# Tuning an antibody Fv against 8-oxo-dGTP diphosphatase

The target is a bacterial 8-oxo-dGTP diphosphatase, a type of enzyme that breaks down oxidized nucleotides.

Target sequence: MAERFLQPDGHLHGVVVACQRADGRWLMIRRSSSVPAPLKVCFPGGALDEGEDQETTLVREMQEELGAIVEPIQCVWNHRWPDRALTLWGWLAELKSTTLTPSPDEVHEILWLSETEALSHPDVLPNTDKFLAALRQAMG

Starting Fv: VH: EVQLVESGGGLVQPGGSLRLSCAASGFTFSNYRMSWVRQAPGKGLEWVSLIYFNGKTYYADSVKGRFIISRDNSKNTLYLQMNSLRAEDTAVYYCARVKSGMKMAVWGQGTTVTVSS VL: DIQLTQSPSFLSASVGDRVTITCRASQGNIYSSAWYQQKPGKAPKLLIYGADYLYSGVPSRFSGSGSGTEFKLTISSLQPEDFATYYCQQGVRGGGATFGQGTRLEIK

A model of the two together, with the target as the first chain:
């Protein structure tokens, strides 16, 4: 029996992925000008496709967006908007790649930000603070 | 420049086999899912098959058991092995690069397969 | 399985007209939806994805809308180069996609 994220019409599930460098900085992106929330700063990730589980989506999105090979570690956070039928799942993952190849259609630039830099960034997406707090708690 | 180029189409008898290739350039092929989509003469688009960068595959019911999608990431090439061909498999076959939501922004020019006795 | 039905199947219109093409899914997820334009002898071109996001380089006269199982493509002021066949698409359970039957748009 396989767990599946069956998405009724109008419901969206997504993942955001946190990879930390040895100096404590997080792998983040500035979104391209041609995607939703253009030019905002966020953790990489994306929506589950039909029949995907969260780990499959996480690995796929990191490879598509950044050419990043990652290993999922644990889900540390979720946030649900019942009035929007939207659920976001926050994952800690280990970056296995030494070179990143960002997709210019989706990623304007790669950013390595400390927690403090991310929280004070003028373009950071809402709820980044909540995911960062969950990461700190899981690692502490 | 991002480019996909199909080859290997031709005339084949019913029950025959044919192997299509799709050569990719201008992007990191191993980072993407790839798909085949076909179009019979005068008809609409029909999705055929999908392959993940790690080799997981999916097929339309109309081709399941007869067609085999594969990829060689070291050669930047996508393949479609078509066996037990039928007249209704006659179509232009396109390869396409796939992103989240089954979005296909990059297509090849197509290669024509004609199955006729 | 998801079935997509486009309406109309054929549309005759004049340059400057506003046209709307509708795609209905038997079920599905609007976030996996897309609209494509295809001219004879050419591969399809992506216009709209995720119901209402305009793909890069597509003219702003194209727009998408939709919720639930119904999606629409609108061309606000038809141009000569817009005469083509249009297809809607959704992702399906099991990792693939399905396309609508197409709408042929011709000059009146």

The site is largely acidic. The starting Fv meets a target helix bearing R60, E61, Q63 and E64, along with loops carrying D49, E52, D105 and E106. Residues are numbered sequentially along each chain, and those of the antibody are marked heavy-chain or light-chain. All structures and binding effects described here are predictions, and none has been measured.

## 1. Heavy-chain F53L and K99V

Heavy-chain F53 rests on target V59, R60 and Q63. Heavy-chain K99 hydrogen-bonds to target S103 and forms salt bridges with D105 and E106. What happens when both become aliphatic?

Result: Predicted binding is reduced, and the starting design remains the parent. The mutant cannot be placed reliably on the target. Losing the lysine's charge may matter, but the two effects cannot be separated.

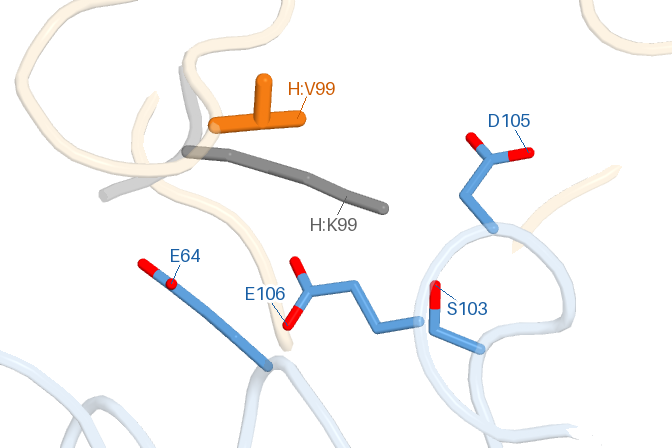
Heavy-chain K99V, overlaid on the parent's pose near target E64, S103, D105 and E106, with the old side chain gray, the new one orange and target residues blue. Only one of the repeated predictions is pictured each time, with dashes for its possible hydrogen bonds; some don't hold up in repeat predictions, and the text doesn't count them.

## 2. Heavy-chain F53A

What if the heavy-chain F53 ring, lying against target V59, R60 and Q63, is cut back to a methyl group?

Result: The modelled interaction gets much stronger, and this mutant becomes the parent. The alanine only grazes target Q63, while heavy-chain Y32 gains a hydrogen bond to target S103. The ring may have kept neighboring residues from settling onto the site.

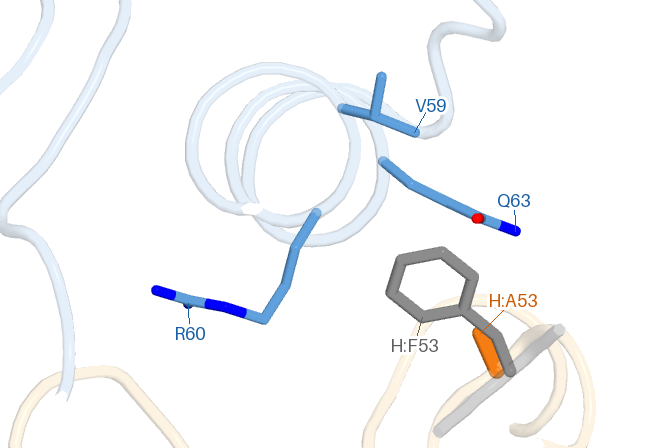
Heavy-chain F53A beside target V59, R60 and Q63.

## 3. Heavy-chain Y52R

Heavy-chain Y52 hydrogen-bonds to target E52 and leans on R60. How does arginine fare here?

Result: The predicted effect is strongly negative, so the parent stays. No dependable pose emerges. Arginine could pair with target E52, but probably trades useful ring packing for repulsion from R60.

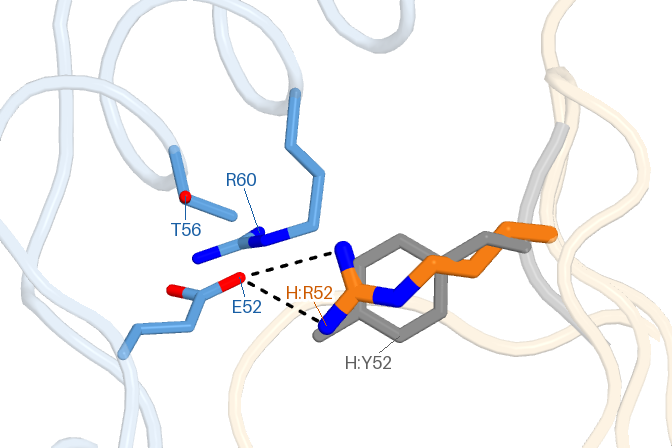
Heavy-chain Y52R beside target E52, T56 and R60.

## 4. Heavy-chain Y32H

Heavy-chain Y32, in CDR-H1, now hydrogen-bonds to target S103. What does the smaller ring of histidine do?

Result: Predicted binding is improved, and the substitution is kept. The histidine lies against target E64 instead. A compact polar ring seems to suit this acidic neighbor well enough to outweigh the lost bond.

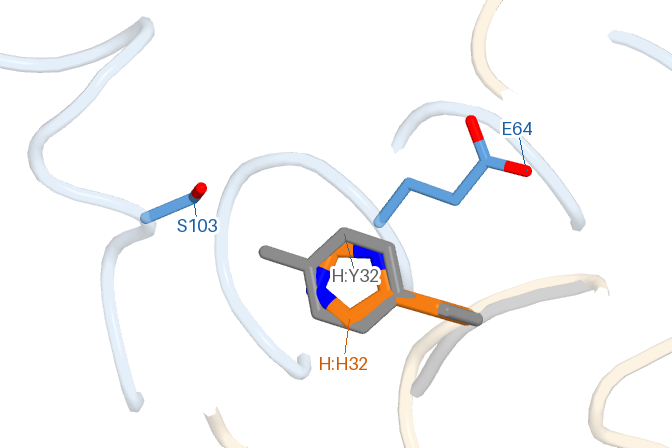
Heavy-chain Y32H with target E64 and S103.

## 5. Heavy-chain A53F and light-chain V92Y

Heavy-chain A53 brushes target Q63, and light-chain V92 brushes target E50. What follows when both become aromatic?

Result: This mutant is far inferior by the score and is dropped. Its placement is uncertain. Renewed crowding at the target helix would agree with mutant 2, though the tyrosine may contribute.

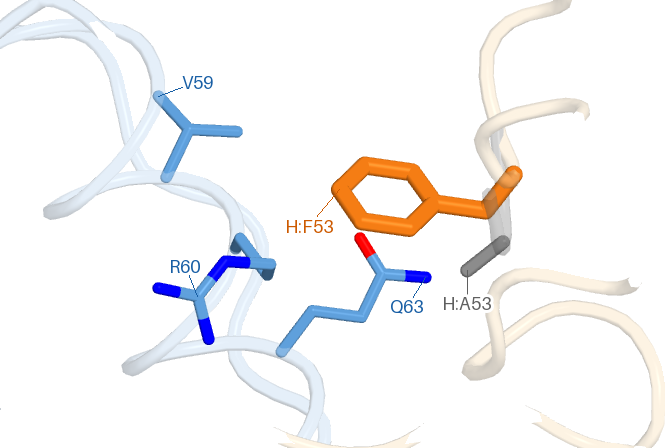
Heavy-chain A53F beside target V59, R60 and Q63.

## 6. Heavy-chain V98K and light-chain R93G

Heavy-chain V98 just reaches target E64, while light-chain R93 skims target E50 and G51. What comes of adding a positive charge to CDR-H3 and removing one from CDR-L3?

Result: The modelled interaction gets stronger, and both substitutions enter the parent. The lysine lightly contacts target D49 and E64, and the glycine grazes E50. Attraction to those acids or a more flexible light-chain loop could be responsible.

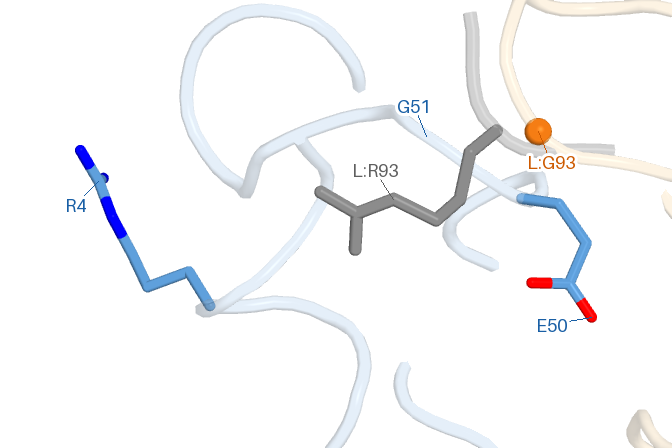
Light-chain R93G near target R4, E50 and G51.

## 7. Heavy-chain K98V and light-chain G93S

Heavy-chain K98 sits at the edge of target D49 and E64, and light-chain G93 at the edge of target E50. How do valine and serine compare?

Result: Predicted binding is reduced, and neither is kept. The valine grazes only target E64, while the serine brushes R4 and E50. This fits a useful charge on the lysine, but equally a preference for glycine in the light-chain loop.

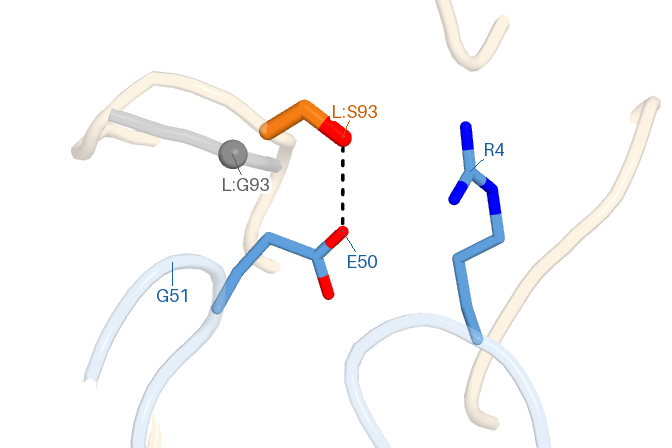
Light-chain G93S near target R4, E50 and G51.

## 8. Light-chain V92S

Light-chain V92 makes only glancing contact with target E50. Does a small polar side chain change anything?

Result: Predicted binding is essentially unchanged, and the parent keeps valine. Serine's contact with target E50 is just as faint, suggesting that neither residue contributes much.

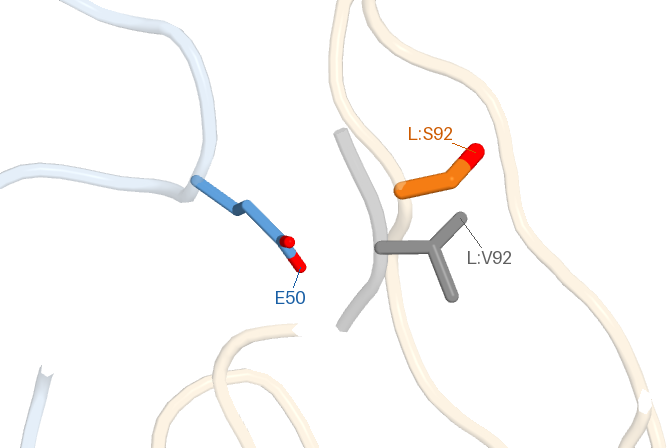
Light-chain V92S beside target E50.

## 9. Heavy-chain K99Y

In the parent, heavy-chain K99 lies along target E106 and forms a salt bridge with it. What is the effect of tyrosine?

Result: The predicted effect is negative, so lysine stays. The tyrosine presses against target D105 and hydrogen-bonds to it, and heavy-chain M102 gains contact with target D49. These additions apparently fail to repay the lost charge pair.

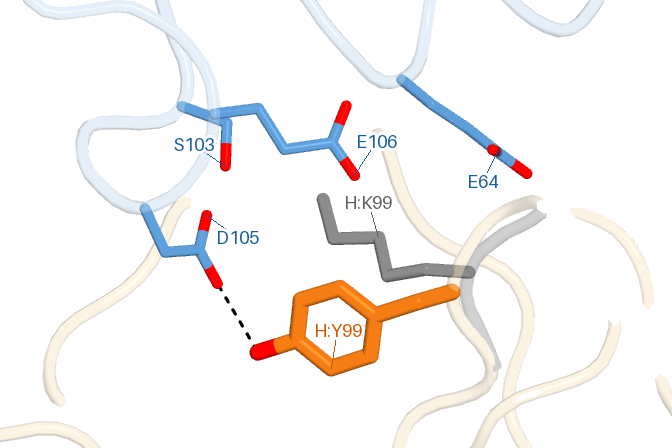
Heavy-chain K99Y with target E64, S103, D105 and E106.

## 10. Heavy-chain H32Y and light-chain V92Y

Heavy-chain H32 rests against target E64, and light-chain V92 skims target E50. What happens with tyrosine at both positions?

Result: The modelled interaction gets weaker, and the parent stands. Heavy-chain Y32 recovers its hydrogen bond to target S103 in place of the E64 contact, while light-chain Y92 hardly meets target E50. Undoing mutant 4 is a plausible cause, although it is not isolated here.

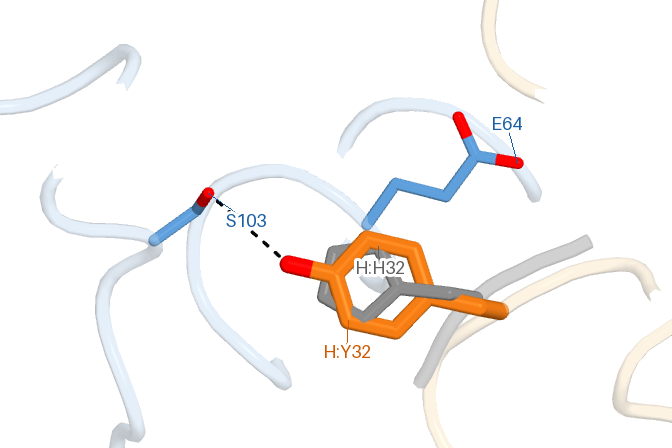
Heavy-chain H32Y with target E64 and S103.

## 11. Light-chain G91T and G95N

Light-chain G91 and G95 each make marginal contact with target E50. How does CDR-L3 respond when they acquire side chains?

Result: Predicted binding is greatly reduced, and both glycines are retained. The new residues still only graze target E50, so the contacts do not explain the drop. The loop may need a backbone shape or close fit that depends on one or both glycines.

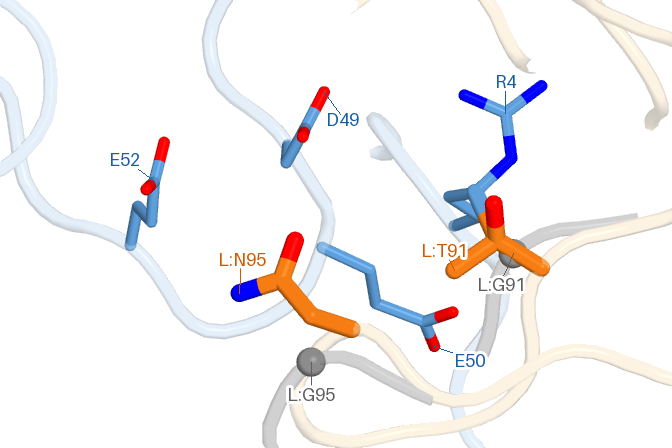
Light-chain G91T and G95N near target R4, D49, E50 and E52.

## 12. Heavy-chain A53P and light-chain S56A

Heavy-chain A53 just reaches target Q63, and light-chain S56 sits against target S34. What do proline and alanine do in their places?

Result: The mutant is inferior by the score and is set aside. Proline meets target Q63 more fully, while alanine loses most of the contact with S34. Either a constrained CDR-H2 or the diminished light-chain contact could account for this.

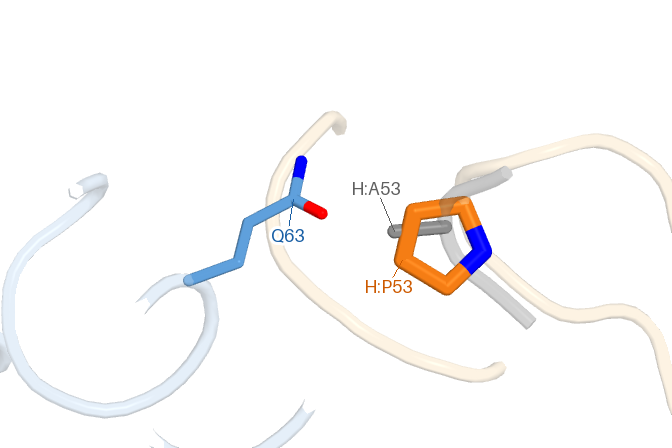
Heavy-chain A53P beside target Q63.

## 13. Light-chain Y55F

Light-chain Y55 has no consistent contact with the target. Does removing its hydroxyl matter?

Result: The predicted effect is about neutral, and the parent is retained. Phenylalanine finds no lasting partner either, so the hydroxyl appears to play little part at the interface.

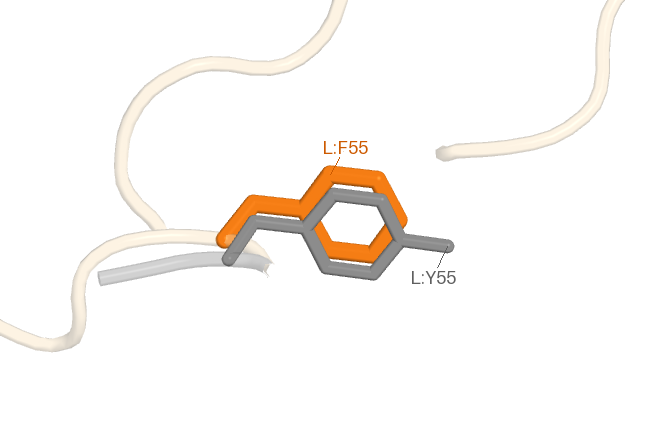
Light-chain Y55F, with no target residue near enough to draw.

## 14. Heavy-chain A53N

Heavy-chain A53 scarcely contacts target Q63. How does asparagine's amide fare beside that glutamine?

Result: Predicted binding is reduced, so alanine stays. The asparagine both hydrogen-bonds to target Q63 and packs against it, so contacts alone would suggest a gain. Together with the other substitutions here, this implies that small size matters more than added contact.

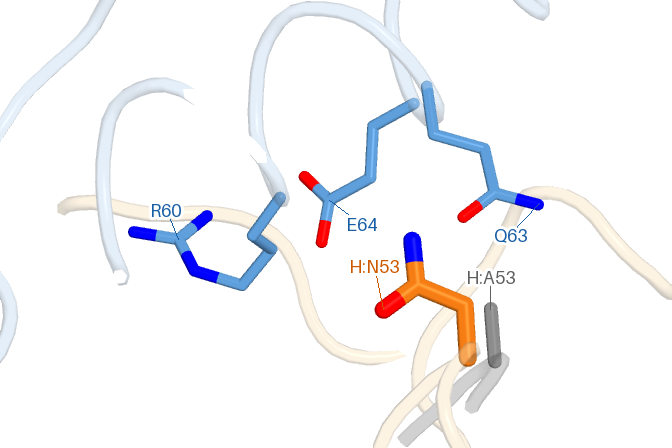
Heavy-chain A53N beside target R60, Q63 and E64.

## 15. Heavy-chain G101L and light-chain V92S

In the parent, heavy-chain G101 grazes target D49, and light-chain V92 grazes target E50. What happens with leucine at the first position and serine at the second?

Result: The modelled interaction gets stronger, and both substitutions are kept. The leucine nestles against target L12 and A47 and makes a backbone hydrogen bond to D49, while the serine still only brushes E50. Since light-chain V92S alone is neutral in mutant 8, the gain probably comes from leucine covering a hydrophobic patch.

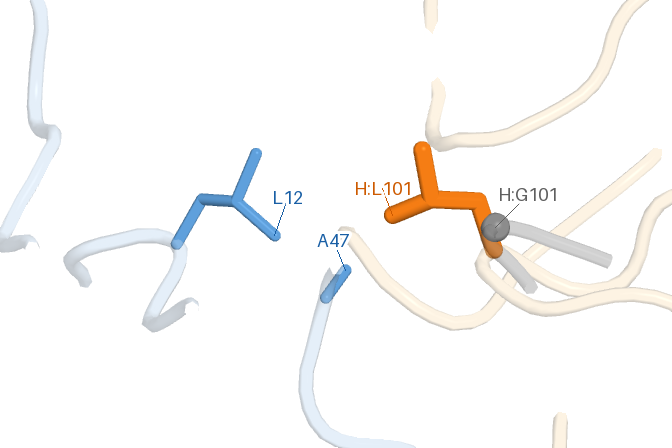
Heavy-chain G101L with target L12 and A47.

## What the target wants

Mutant 15 is the best design overall, with predicted binding far improved over the start and a confidently modelled interface. It carries heavy-chain Y32H, F53A, V98K and G101L, plus light-chain V92S and R93G.

Final Fv: VH: EVQLVESGGGLVQPGGSLRLSCAASGFTFSNHRMSWVRQAPGKGLEWVSLIYANGKTYYADSVKGRFIISRDNSKNTLYLQMNSLRAEDTAVYYCARKKSLMKMAVWGQGTTVTVSS VL: DIQLTQSPSFLSASVGDRVTITCRASQGNIYSSAWYQQKPGKAPKLLIYGADYLYSGVPSRFSGSGSGTEFKLTISSLQPEDFATYYCQQGSGGGGATFGQGTRLEIK

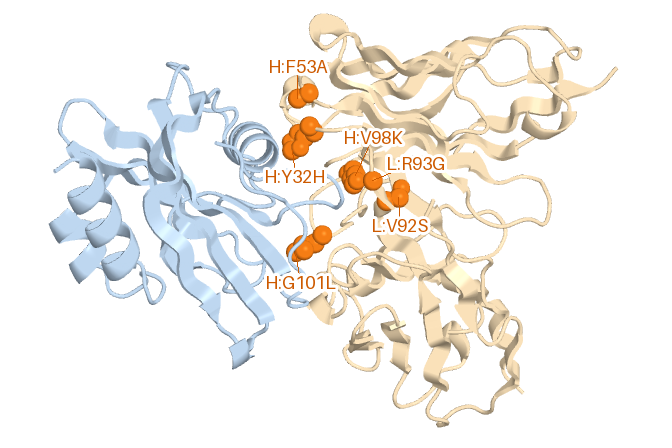
The final complex, with the target pale blue, the binder pale orange and side chains that differ from the start as orange spheres.

The predictions favor a positively charged CDR-H3 facing the acidic loops. In the final model, heavy-chain R97, K98 and K99 form salt bridges with target D105, D49 and E106, respectively, and heavy-chain R33 pairs with target D49 and E64. They also favor a hydrophobic side chain at heavy-chain 101 for target L12 and A47.

Along the target helix, the preferred heavy-chain residues are a compact histidine at 32, tyrosine at 52 and a small alanine at 53. Heavy-chain S30, N31 and S100 add hydrogen bonds. Light-chain Y31 covers target H11, L12 and A85, and light-chain Y53 rests on target P36, though none of these supporting positions is varied.

The predictions disfavor anything tried that is larger than alanine at heavy-chain 53, arginine at heavy-chain 52 beside target R60, loss of the charge at heavy-chain 99, and replacing light-chain G91 and G95 together. An extra hydrogen bond does not by itself improve predicted binding at this site.